The surface that this binder covered on its target, 5-formyltetrahydrofolate cyclo-ligase from Bacteroidaceae, was made up of strands bearing phenylalanine side chains, a loop rich in glycine and proline between them, and a neighboring helical patch with several acidic residues. The binder was a largely helical minibinder of 92 residues. All structures and binding effects described here were computed, and would need experiments to confirm them.

Target sequence: MSQNNETKIDSYITALMTVYSPATNESDATHWFSTEDVYEAIKKIDPGTSVSLEDVYNSLLMGGFRFQPRPGTLGCEFRWMFKQK

Starting binder sequence: MKEEIKEAIKKYRKKIAKLMGLKEFLAMMAIYAGKDSYWEGESLEEKIEMAELQIEIFEDFKKEYPEYKEEVEKVIKALKKMRDKFKKELKQ

In the starting model, the binder's first helix laid I16, L19 and M20 across a patch that included target Y57, F67 and F78, while binder K15 formed a salt bridge with target E36. The second helix brought F25, M28 and M29 against target F78, and the binder loop from S37 onward ran alongside the target loop around G72 and L74. Each design was made from the best sequence up to that point, called the parent sequence.

Computationally, the binder carrying R13M bound more favorably than the starting sequence. In the first helix, arginine had hydrogen-bonded to the backbone of target L74, whereas methionine rested against target G75. Glycine leaves the backbone exposed, and a flexible nonpolar side chain may cover such a spot at less cost than a charged one. R13M was carried forward.

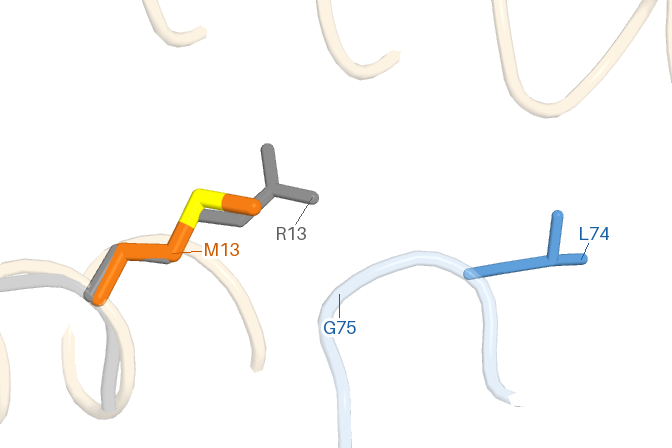
R13M beside target L74 and G75, with the old side chain in gray, the new one in orange and the target residues in blue. In every panel, a dashed line is a polar contact in that particular model; only those that persist from model to model count as bonds in the text.

Predicted affinity after Y12H stood far below that of the parent sequence. This first-helix tyrosine had lain along target C76, E77 and F78 and hydrogen-bonded to the F78 backbone. Histidine reached only C76, touching it and bonding to its backbone instead. The shorter side chain probably could not span this stretch of the target.

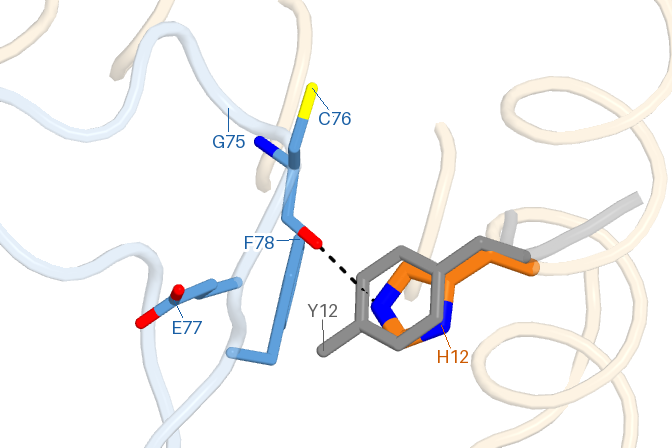
Y12H with target G75, C76, E77 and F78.

The binder bearing F61I was predicted to perform like the parent sequence. Neither side chain at this third-helix position made a lasting contact with the target, consistent with the flat result, and the substitution was not kept.

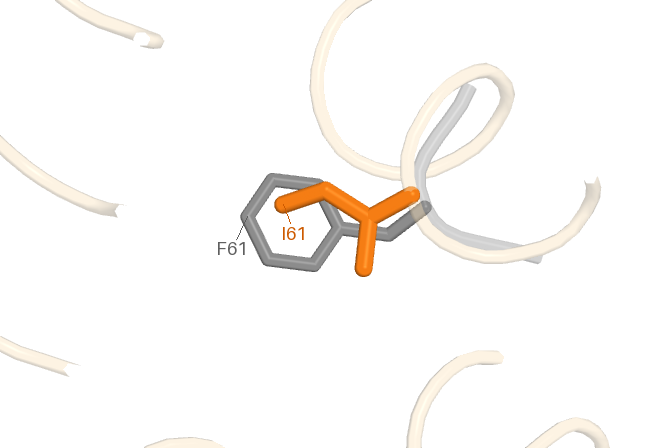
F61I, with no target residue near enough to be drawn.

For L19V, Y32S and W39F together, the computed outcome was negative for binding. Binder L19 had spanned target T35, L53, E54 and Y57, but valine reached only Y57. In the second helix, serine kept the tyrosine's contact with target P69 while losing both the packing and the hydrogen bond with target Q68. In the loop, phenylalanine met target L74 as tryptophan had. The shortened side chains at 19 and 32 seemed the likelier causes, and a new salt bridge from binder K35 to target E26 did not make up the loss.

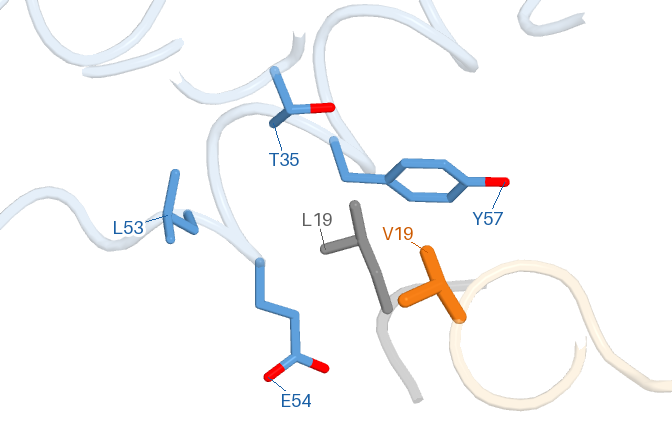
L19V with target T35, L53, E54 and Y57.

In the model, the M29Y design bound much less favorably than the parent sequence. Tyrosine preserved this second-helix position's contact with target F78 and added target G75, but binder Y12, M13 and L19 lost touch with target E77, G75 and T35, respectively. The rigid ring may have crowded the first helix out of its preferred position.

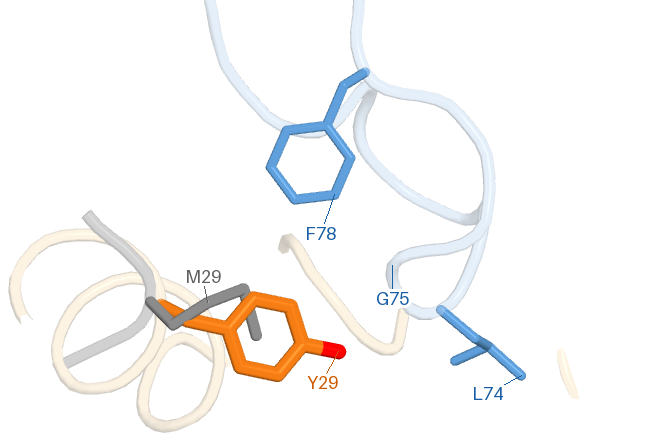
M29Y with target L74, G75 and F78.

Expected affinity after M28E fell below that of the parent sequence. Methionine had reached from the second helix to target P69 and F78, while glutamate only grazed target F67 and Q68. A carboxylate is costly to strip of water and was presumably a poor partner for those nonpolar rings.

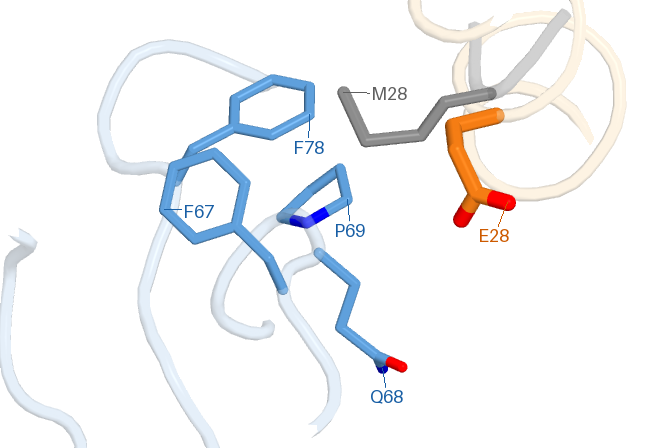
M28E with target F67, Q68, P69 and F78.

The binder bearing S37Y was predicted to underperform the parent sequence by a wide margin. Tyrosine retained the loop serine's hydrogen bond to target E26, its contact with target P71 and its backbone pairing with target G72, and even added a hydrogen bond to target Q68. Binder M13 lost touch with target G75, but the contacts did not explain so large a drop.

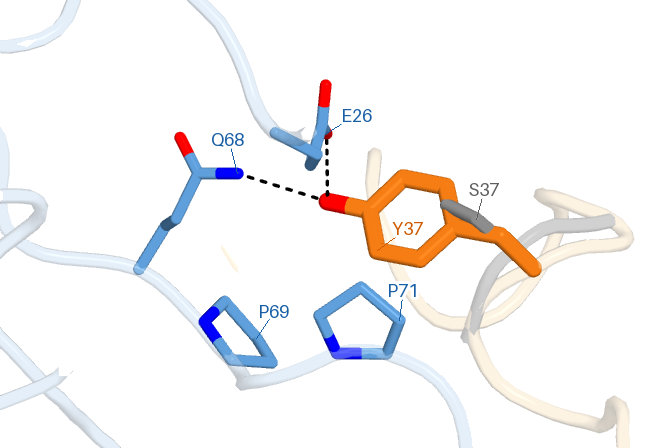
S37Y with target E26, Q68, P69 and P71.

Combining M20L, S37F and E42S gave a strongly negative computed outcome. In the parent sequence, binder M20 had leaned on target Y57 and F67, S37 had bonded to target E26 and G72, and the loop residue E42 had touched target L74. The variant could not be placed reliably, so its contacts were unknown. An aromatic ring at 37 was a plausible culprit given S37Y, though this design did not isolate it.

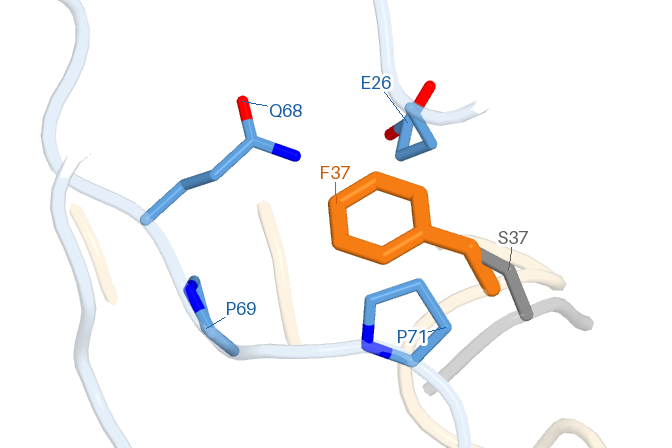
S37F with target E26, Q68, P69 and P71.

Computationally, the design carrying I9R, L19V and W39V bound far less favorably than the parent sequence. Arginine in the first helix still met target C76, as isoleucine had. Valine at 19 again kept only target Y57, and valine at 39 merely brushed target G72 and L74, where tryptophan had sat against L74. Thinner nonpolar coverage at both sites could account for the result, although the new charge may also have mattered.

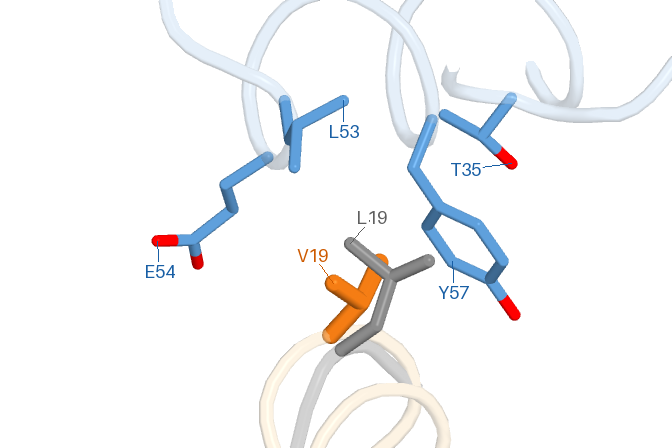
L19V beside target T35, L53, E54 and Y57.

Modelled affinity after Y12F stood far below that of the parent sequence. The ring still lay along target C76, E77 and F78, but without the hydroxyl the hydrogen bond to the F78 backbone disappeared. Together with Y12H, this suggested that the bond mattered greatly, although both designs also lost the one between binder S37 and target E26.

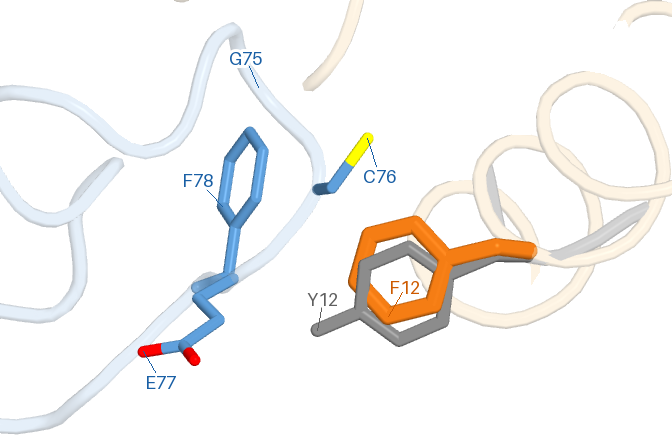
Y12F with target G75, C76, E77 and F78.

The binder bearing M1G, M28Q and Y32F was predicted to outperform the parent sequence. Position 1 had no stable contact with the target before or after. Glutamine at 28 traded methionine's packing against target P69 and F78 for a hydrogen bond to the backbone of target F67. Its amide can donate a hydrogen bond, which glutamate's carboxylate cannot, and that may explain the contrast with M28E. Phenylalanine at 32 gave up the hydrogen bond to target Q68 but stayed against Q68 and P69. Elsewhere, binder Y38 gained backbone bonding to target L74, and target F78 gained packing from binder M20 while losing it from Y12. No one substitution could be credited, and all three entered the parent sequence.

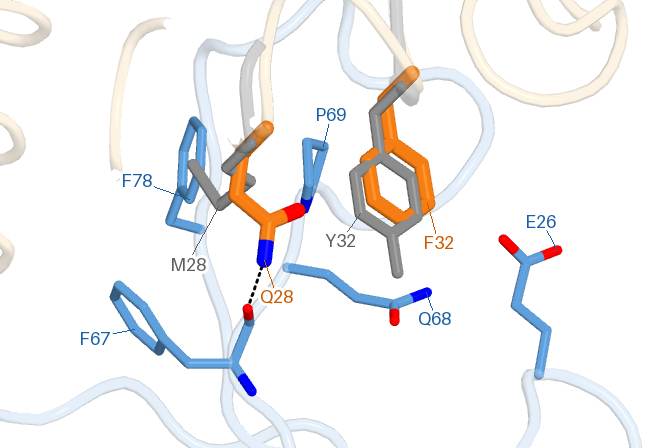
Y32F and M28Q with target E26, F67, Q68, P69 and F78.

Against this new parent sequence, L19D, F25G and F32P were computed to be strongly negative for binding. Binder L19 had covered target T35, E54 and Y57, F25 had met target F78, and F32 had met target Q68 and P69. No trustworthy arrangement of the complex emerged. Any of the changes could have been responsible, since aspartate would put a negative charge near target E54, glycine removes a ring, and both glycine and proline tend to destabilize helices.

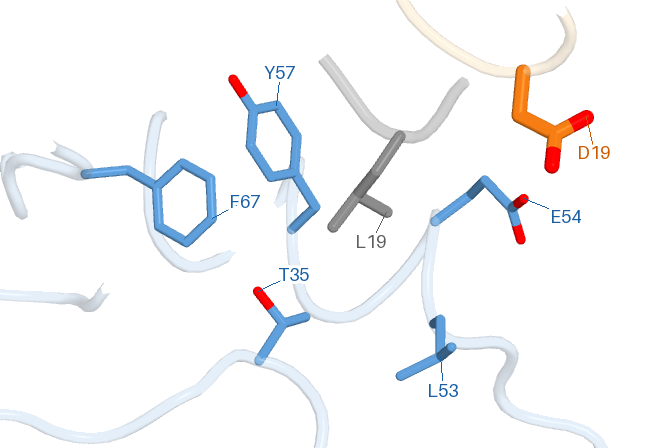
L19D, with the variant laid onto the earlier design's pose, near target T35, L53, E54, Y57 and F67.

In the model, the Y38I design bound less favorably than the parent sequence. Isoleucine still touched target P69 and L74, and its main chain paired with target G72 and L74. It lacked the loop tyrosine's contact with target G75 and its side-chain hydrogen bonds to the L74 and G75 backbone, and binder E40 came away from target P71. Nonpolar bulk alone was apparently not enough here.

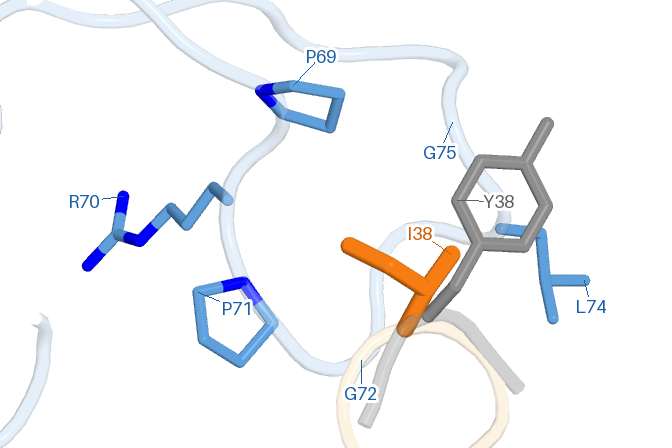
Y38I with the target segment that includes P69, G72, L74 and G75.

Predicted affinity after E40Y was lower than that of the parent sequence. The loop glutamate had rested on target P71, whereas tyrosine only skimmed target G72. The flexible glutamate chain may have fitted against the proline in a way that the ring could not.

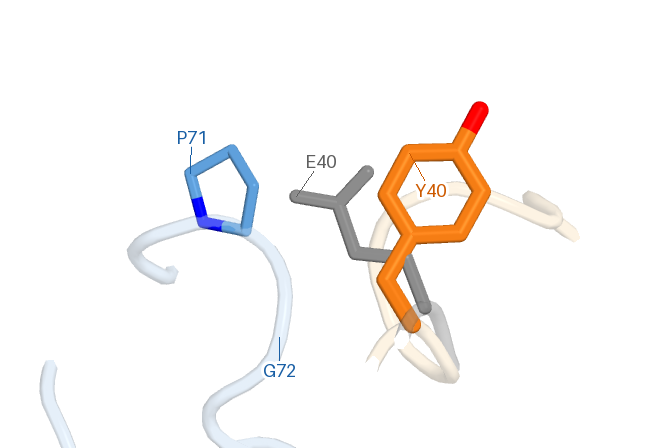
E40Y with target P71 and G72.

The binder bearing L19F underperformed the parent sequence in the prediction. Phenylalanine kept target E54 and Y57 and picked up target L53, but lost target T35. That exchange alone did not clearly explain the decline, though a flat ring may fit this patch less well than a branched leucine.

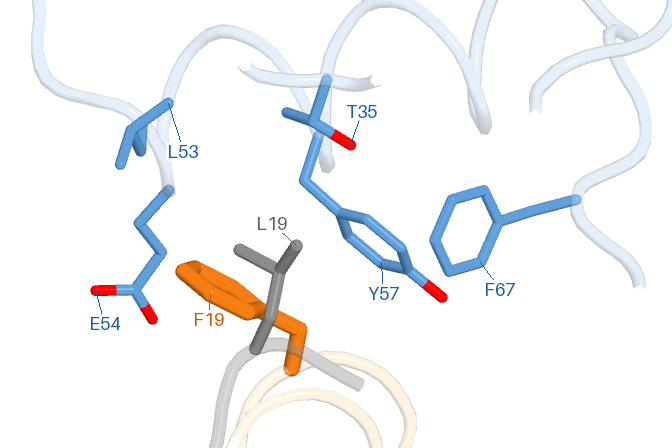
L19F with target T35, L53, E54, Y57 and F67.

For E42H, the computed outcome was positive for binding. Histidine kept this loop position's contact with target L74 and added a hydrogen bond to the backbone of target G72, while binder Y38 lost its bond to target G75. An imidazole ring can both cover a leucine and donate to a backbone carbonyl, which probably suited this site. E42H was kept.

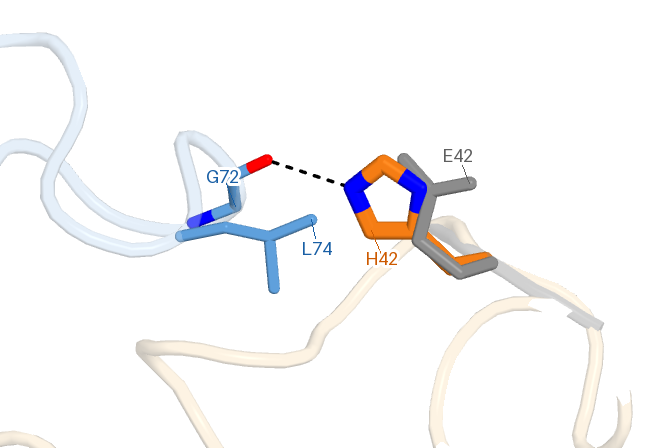
E42H with target G72 and L74.

The best design overall thus carried M1G, R13M, M28Q, Y32F and E42H. It was predicted to bind far better than the starting sequence, and its interface was modelled with confidence.

Final binder sequence: GKEEIKEAIKKYMKKIAKLMGLKEFLAQMAIFAGKDSYWEGHSLEEKIEMAELQIEIFEDFKKEYPEYKEEVEKVIKALKKMRDKFKKELKQ

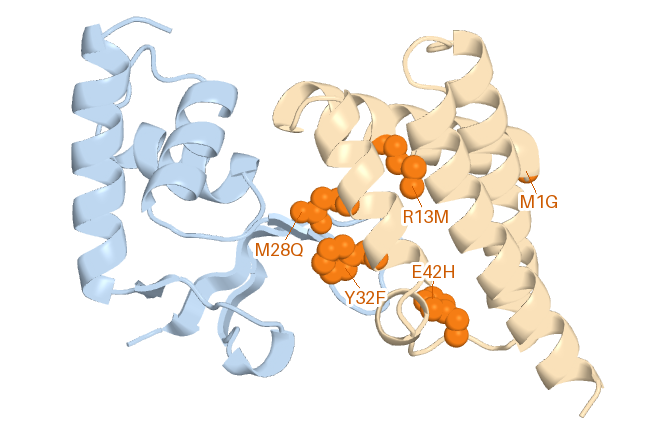
The whole final complex, with the target in pale blue, the binder in pale orange and the side chains that differ from the start as orange spheres.

Taken together, the predictions favored a nonpolar face over target Y57, F67 and F78, supplied by binder I16, L19, M20, F25 and M29, with leucine preferred at 19 and flexible methionine at 29. Around it, they favored methionine at 13 against target G75 and, as part of a combined change, phenylalanine at 32 against target Q68 and P69. They also favored side chains that hydrogen-bond to exposed target backbone: binder Y12 to target F78, Y38 to target L74, H42 to target G72 and probably Q28 to target F67. The binder loop did best with a small serine at 37, glutamate at 40 and tryptophan retained at 39. The salt bridge from binder K15 to target E36 and the contacts of binder M50 and Q54 with target L74 persisted but were never tested.

The predictions argued against losing the tyrosine at binder position 12 or 38, placing glutamate at 28, or introducing the aromatic rings tried at 19, 29, 37 and 40. On the weaker evidence of combined substitutions, they also disfavored shortening the side chains at 19, 32 and 39, putting an acid at 19, and placing glycine or proline in the second helix.